Nanobody mutations against a Pseudomonas DUF1652 protein

An isoleucine on the first helix of the target, a DUF1652 domain-containing protein from Pseudomonas, sits amid the mostly polar side chains of the site. A second helical stretch and two loop segments complete the surface facing the binder, a 118-residue nanobody. All structures here are computed, and every statement about binding rests on a calculated assessment of the interface, with nothing measured.

Target sequence: MFLSALELRNIIESSFLPKRCQCSLSPDLTMTVKVYADKQTDHVDLLVTGINAKRLTGSREINDLIAELRSDIQHRAEFRPLHLDRKAI

Starting nanobody: QVQLQESGGGLVQAGGSLRLSCAASAAISSMYVNGWYRQAPGKERAAAAAALKSGHTWAADSVKGRFTISRDNAKNTVYLQMNSLKPEDTAVYYCAAKFSDDDYAAYWGQGTQVTVSS

The two are predicted to dock like this:
């Protein structure tokens, strides 16, 4: 089953609920994922750009991406909130 | 206002099975996405499985092959079949759904406890 750009966005965004997630897909199939710390803050837990969505052709590839993004968020949370580190700069 | 009501949680031995139900007050055929989320003690709530309006389904690697999401439009109910349960699956399970594709707003059930004993 083919996934439309909307369907791919819906899977990725819904996988991060209840956190707010914005997933965008450019016409050249480059994807950006932004995950916020919670649904009522401007603090960003993760921003990844340049994701090659052409490779996201099945459930395995999508699951691998989601797992990688979650690992990135959890790793950063274990060290300290990223925004505090960046604001110290 | 959409209401979601979970049922089917409980205590089960490792290796056992449970089926969770989520009854919706609005037609489930109009959901853009519906899913099951779980929160284990001391952890953040995380997605376990989801289904799209098109019928495509997704499951997290930790439950892939063990959990199956399904729906019954006639009963207006979404299900999560959980097989080969492990103690690590112990959590409060929440049903959630979105009826719009242009916002992150989701409707949530109140949660149902699943406890897997060894």
């Amino acid at each position: 089953m083919f996934l439309s750009a909307l369907e791919l966005r819906n899977i990725i965004e819904s996988s991060f609920l209840p956190k707010r997630c914005q997933c965008s897909l450019s016409p050249d199939l480059t994807m950006t994922v932004k995950v916020y710390a919670d649904k009522q803050t401007d603090h960003v837990d993760l921003l990844v750009t340049g994701i090659n969505a052409k490779r996201l052709t099945g459930s395995r590839e999508i699951n691998d991406l989601i797992a990688e993004l979650r690992s990135d968020i959890q790793h950063r949370a274990e060290f300290r909130p990223l925004h505090l580190d960046r604001k110290a700069i | 206002q959409v209401q979601l009501q979970e049922s089917g949680g409980g205590l089960v031995q490792a290796g056992g099975s449970l089926r969770l139900s989520c009854a919706a007050s609005a037609a489930i055929s109009s959901m853009y996405v519906n899913g099951w989320y779980r929160q284990a003690p001391g952890k953040e709530r995380a997605a376990a499985a989801a289904a799209l309006k098109s019928g495509h389904t997704w499951a997290a690697d930790s439950v892939k092959g063990r959990f199956t999401i399904s729906r019954d439009n006639a009963k207006n109910t979404v299900y999560l079949q959980m097989n080969s349960l492990k103690p690590e699956d112990t959590a409060v399970y929440y049903c959630a759904a979105k009826f719009s594709d242009d916002d992150y707003a989701a409707y949530w059930g109140q949660g149902t406890q699943v406890t897997v004993s060894s």

Numbering is sequential along each chain and follows no antibody scheme. At the start, the nanobody's CDR2 lies across the target's E7, I11 and N63, its CDR3 reaches L6, L17 and R20, and its framework covers S14 to P18. Each design is compared with the reference, meaning the best design so far, which is initially the starting nanobody.

The mutation D101→E lengthens a CDR3 aspartate that touches the target's L6 and hydrogen-bonds to R9 through its backbone. The predicted effect is neutral, and the reference stays. Glutamate keeps both interactions, while the binder's Y104 picks up the target's Q22. With the same charge and a hydrogen bond that comes from the backbone, the extra methylene probably matters little.

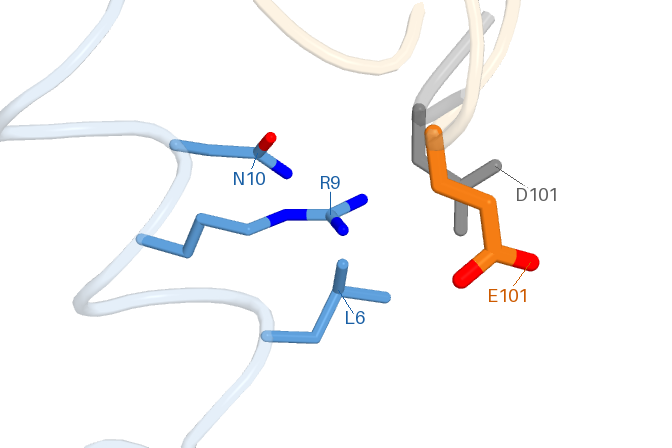
D101→E near the target's L6, R9 and N10, with the old side chain in gray, the new one in orange and target residues in blue. Dashes in these pictures mark polar contacts in a single prediction; a bond that most other predictions lack is treated as absent in the text.

In CDR2, W58→F replaces a tryptophan that rests against the target's I11, N63 and I66 and hydrogen-bonds to N63. This mutation is strongly favored by the calculation and becomes the reference. Phenylalanine keeps I11 and trades the other partners for S59 and I62. Nearby, the binder's L52 gains the target's L3, and H56 gains F2. The smaller ring seems to settle better between the two isoleucines, enough to outweigh the lost hydrogen bond.

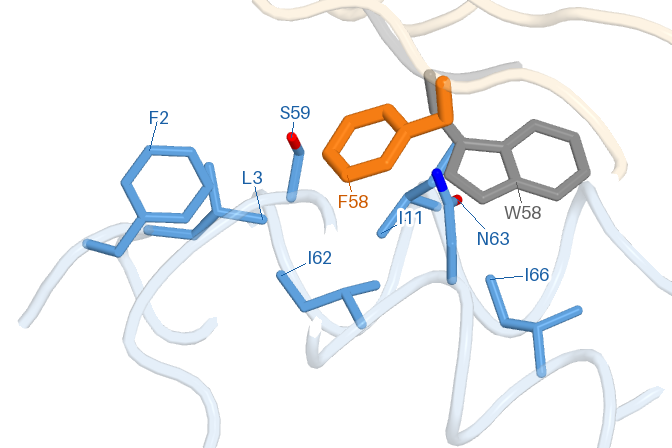
W58→F with the target's I11, S59, I62, N63 and I66.

S100→E puts an acid on a CDR3 position where serine has no consistent contact with the target. The design is expected to be a much weaker binder, and it yields no reliable model of the complex. The contacts do not explain this, though another negative charge just before the binder's three consecutive aspartates might disturb the loop.

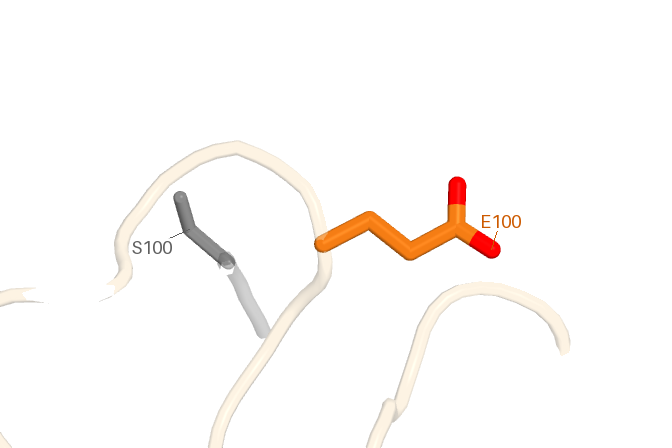
S100→E placed on the reference pose, with no target residue near enough to draw.

The CDR2 leucine changed in L52→Q lies against the target's L3, E7 and I11. Glutamine is predicted to destabilize the complex severely, leaving the nanobody's placement uncertain. A polar amide is presumably a poor substitute for a branched hydrocarbon beside L3 and I11, since burying it costs hydrogen bonds to water.

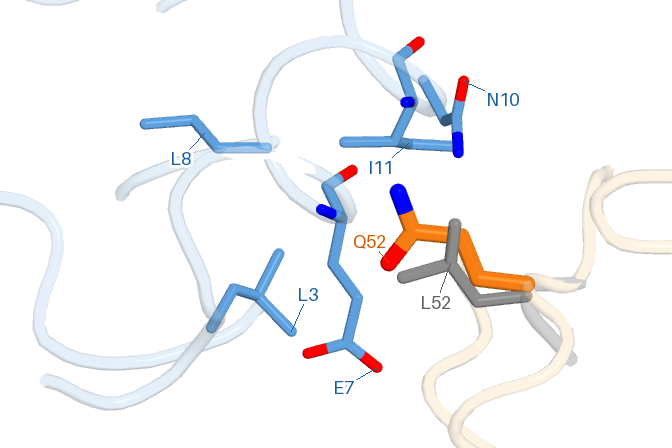
L52→Q overlaid on the reference pose, beside the target's L3, E7 and I11.

D101→I makes a hydrophobic residue of the CDR3 aspartate, whose target partner in the present reference is L6. The change is computed to be unfavorable. Isoleucine still touches L6, and the binder's H56 shifts from the target's F2 to M1. Matching a leucine with a nonpolar partner apparently brings no benefit here. Given that glutamate is tolerated, the position may prefer an acid, perhaps because the target's R9 is close.

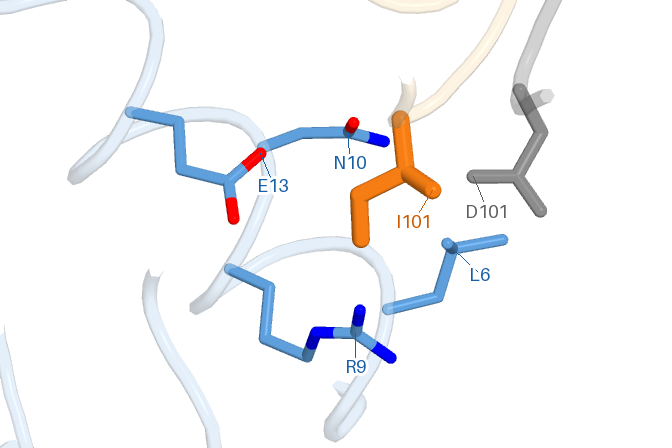
D101→I with the target's L6, R9, N10 and E13.

With L52→H, an imidazole takes the place of the leucine that meets the target's L3, E7 and I11. The predicted effect is strongly negative, and no dependable binding geometry emerges. Histidine is flat and polar, so this result and the glutamine result both suggest that the patch calls for an aliphatic side chain.

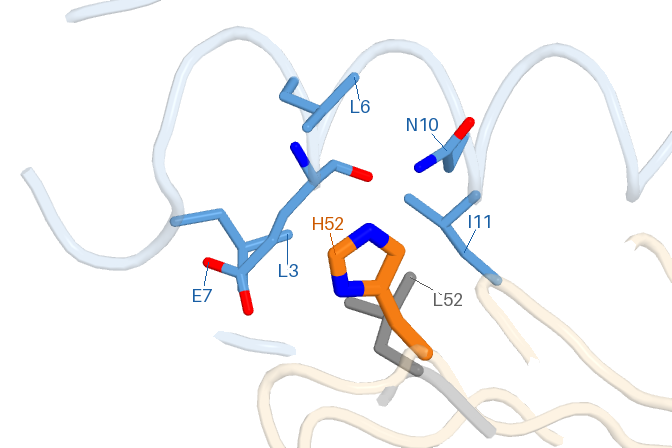
L52→H set on the reference pose among the target's L3, L6, E7, N10 and I11.

F58→L removes the aromatic ring that contacts the target's I11, S59 and I62 but keeps the position hydrophobic. The calculation heavily disfavors it. Leucine retains I11 and S59 and loses I62. The binder's H56 also gives up its side-chain contact with the target's F2, touching M1 and hydrogen-bonding to the F2 backbone instead. In this setting the smaller residue probably leaves the space beside I62 underfilled.

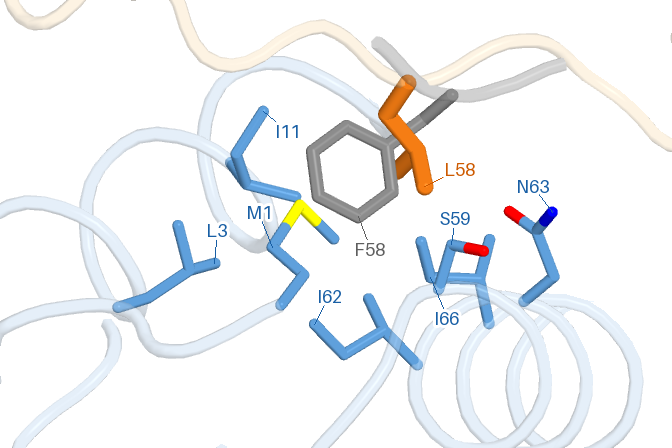
F58→L with the target's I11, S59, I62 and N63.

The serine replaced in S54→A, also in CDR2, hydrogen-bonds to the target's E7. A much weaker binder is expected from this small change. Alanine only grazes E7, and the binder's H56 again moves from F2 to M1 on the target. Because alanine is serine without its hydroxyl, the missing hydrogen bond to the carboxylate is the likely cause.

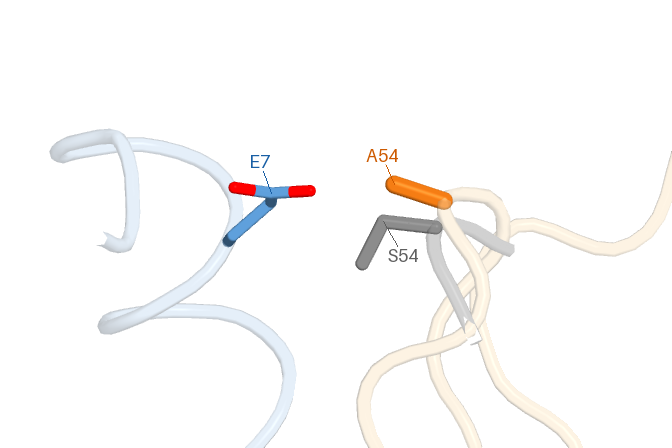
S54→A next to the target's E7.

S54→G strips away the whole side chain that bonds to the target's E7. This is computed to be highly unfavorable, and the nanobody has no well-defined position on the target. Glycine cannot replace the hydroxyl, and its flexibility may also loosen the CDR2 turn.

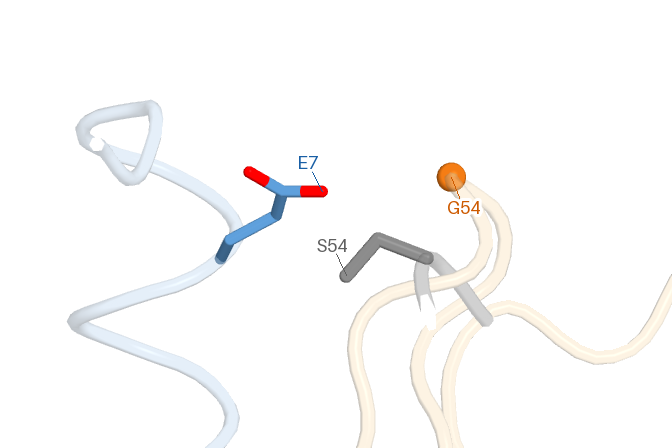
S54→G and the target's E7.

S54→K offers the target's E7 a positive charge in place of the serine's hydrogen bond. Lysine is strongly disfavored by the calculation, which produces no trustworthy complex. A salt bridge is chemically possible, but the amine sits at the end of a long, flexible chain and would probably overshoot a carboxylate that serine already reaches.

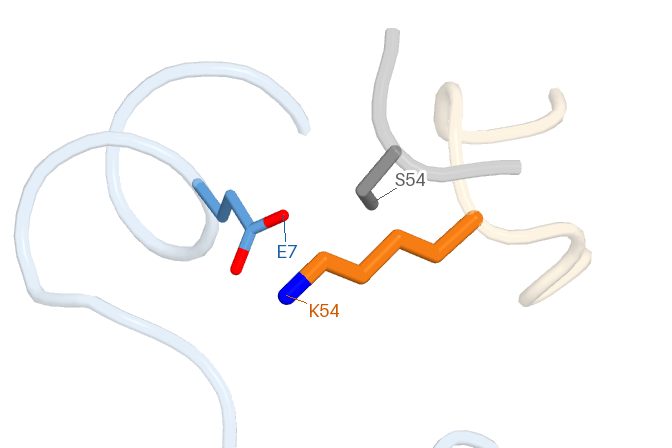
S54→K beside the target's E7.

In CDR1, V33→Q alters a valine that sits against the target's N10 and S14. The predicted effect is negative and large, with no settled pose to inspect. Although both partners are polar, the valine lies close against the helix, and there may be too little room for a longer side chain.

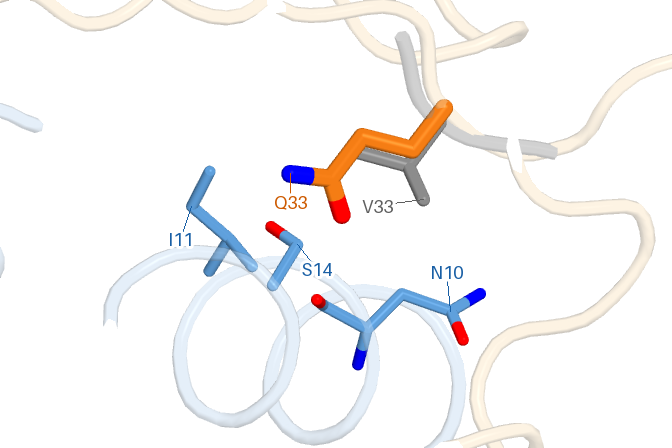
V33→Q superimposed on the reference pose, with the target's N10, I11 and S14.

A106→K introduces a long, charged side chain where a CDR3 alanine touches the target's L17. It is predicted to destabilize the complex greatly, and the binding mode becomes unclear. The binder's Y37 and W108 also gather around L17, so lysine would plausibly crowd a nonpolar cluster. The target's nearby K19 and R20 may repel it as well.

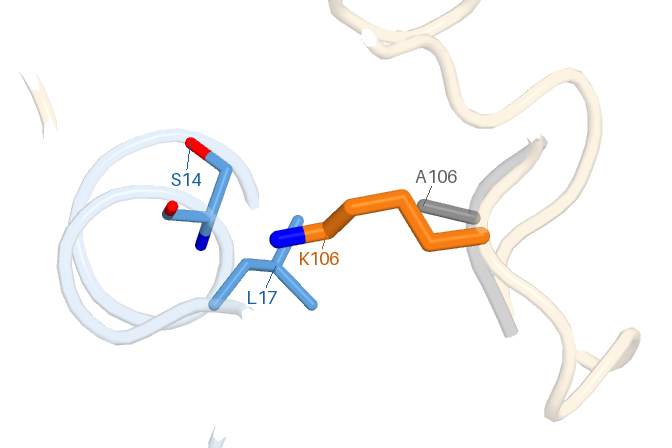
A106→K placed on the reference pose, near the target's S14 and L17.

S54→Y exchanges the serine bonded to the target's E7 for a residue that carries its hydroxyl on an aromatic ring. The outcome is computed to be very unfavorable, without a credible docked arrangement. Alongside alanine, glycine and lysine, this suggests that the position needs a hydrogen-bond donor held close to the backbone.

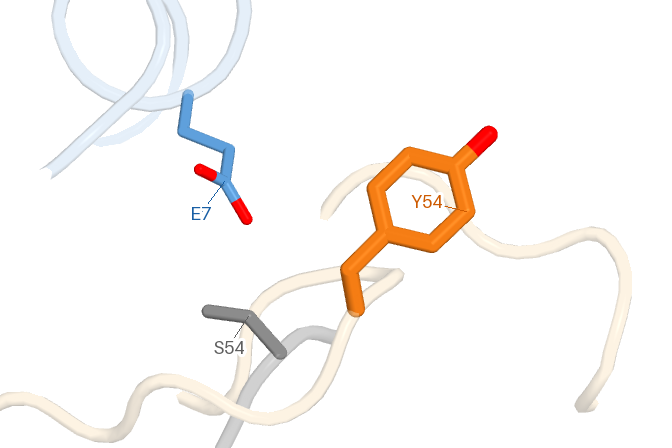
S54→Y with the target's E7.

The CDR2 histidine in H56→I contacts F2 and L3 at the target's N-terminus. Isoleucine is expected to give a far weaker binder, and its complex cannot be modelled with confidence. The hydrophobic partners do not account for that. The flat ring or polar nitrogens of histidine may matter, or a β-branched residue may distort the loop.

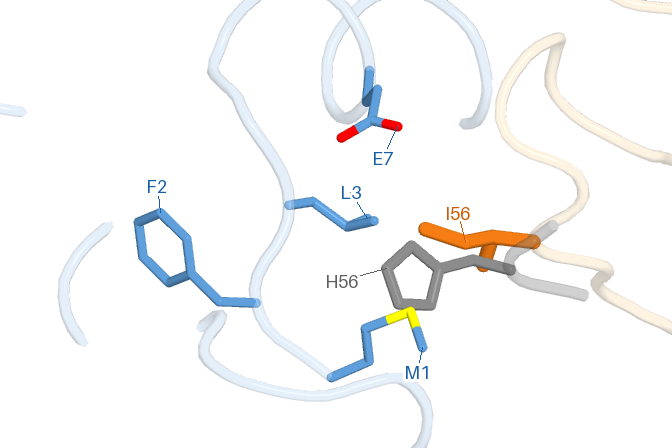
H56→I near the target's M1, F2, L3 and E7.

F58→N sets a small amide where the phenylalanine meets the target's I11, S59 and I62. The calculation disfavors it by a wide margin and finds no convincing orientation for the nanobody. Asparagine probably offers too little nonpolar surface to cover the two isoleucines.

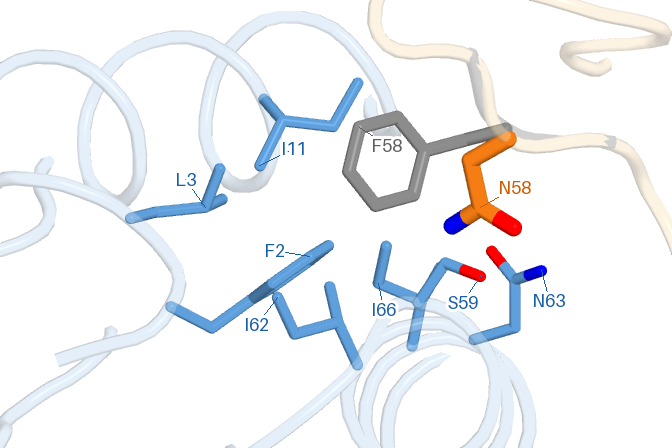
F58→N overlaid on the reference pose, with the target's I11, S59, I62 and N63.

Y32→D swaps a CDR1 tyrosine that leans on the target's L6 for a short acid. The predicted effect is strongly positive, and this design, which also carries W58→F, becomes the reference. The aspartate itself only brushes the target's N10. Larger changes appear in the binder's CDR3, where K98 gains a contact with the target's S14, S100 hydrogen-bonds to N10, and D101 leaves L6. Removing the bulky ring may let CDR3 settle against the helix, though the effects of size and charge cannot be separated here.

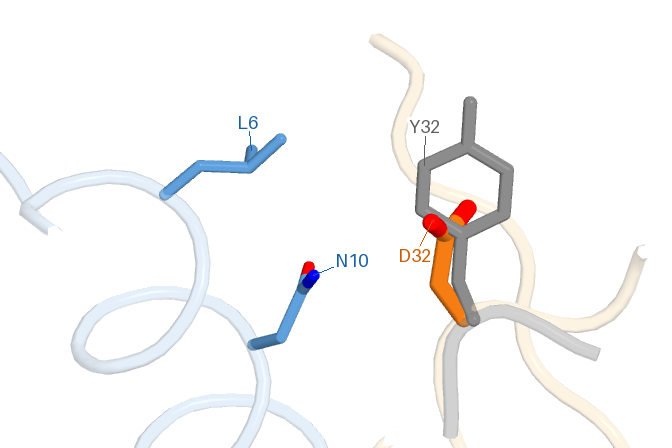
Y32→D with the target's L6 and N10.

F58→L is now made in the presence of D32, again replacing the ring that touches the target's I11, S59 and I62. This time the computed effect is about neutral, and the reference keeps F58. Leucine holds all of those partners and adds N63. The binder's D61 gains a hydrogen bond to N63, while its E44 loses a salt bridge with the target's K19. Leucine reaches I62 here and fails to in the earlier design, which may explain the difference. The cost of a mutation can evidently depend on the rest of the binder.

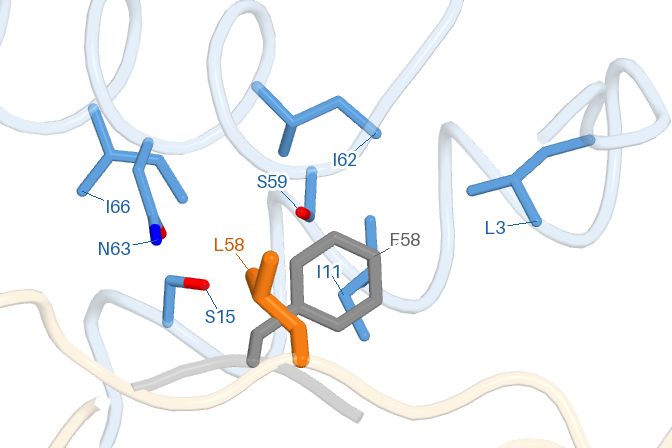
F58→L with the target's I11, S59, I62, N63 and I66.

The best design overall carries Y32→D and W58→F. It is expected to be a much stronger binder than the starting nanobody, and its interface is predicted with confidence.

Final nanobody: QVQLQESGGGLVQAGGSLRLSCAASAAISSMDVNGWYRQAPGKERAAAAAALKSGHTFAADSVKGRFTISRDNAKNTVYLQMNSLKPEDTAVYYCAAKFSDDDYAAYWGQGTQVTVSS

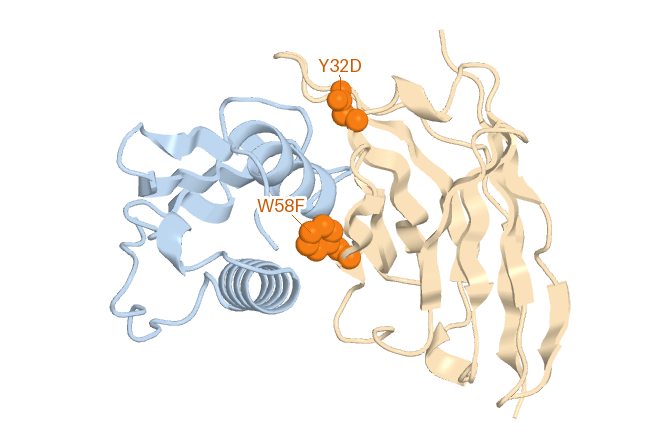
The whole final complex, with the target in pale blue, the nanobody in pale orange and the side chains that differ from the start as orange spheres.

For this target, the predictions favor closely fitted hydrophobic residues around I11. The binder's L52 covers the target's L3 and I11, and position 58 does best when it spans I11 and I62. Phenylalanine does so in both backgrounds, whereas leucine manages it only alongside D32. Next to this patch, the calculation prefers the short hydroxyl of the binder's S54 for the target's E7, and histidine over isoleucine at 56.

Along the first helix, the predictions favor a compact valine at binder position 33 and aspartate over tyrosine at 32. In that arrangement the binder's S100 hydrogen-bonds to the target's N10, and K98 forms a salt bridge with E13. The target's L17 is met by the small A106 together with Y37 and W108. The framework also supplies a hydrogen bond from Y37 to the target's S14 backbone and the salt bridge from E44 to K19, although no mutation tests these.

The changes the predictions argue against are polar side chains at binder position 52, asparagine or the bulkier tryptophan at 58, removal or extension of the serine at 54, long polar or charged residues at 33, 100 and 106, and isoleucine in place of the acid at 101.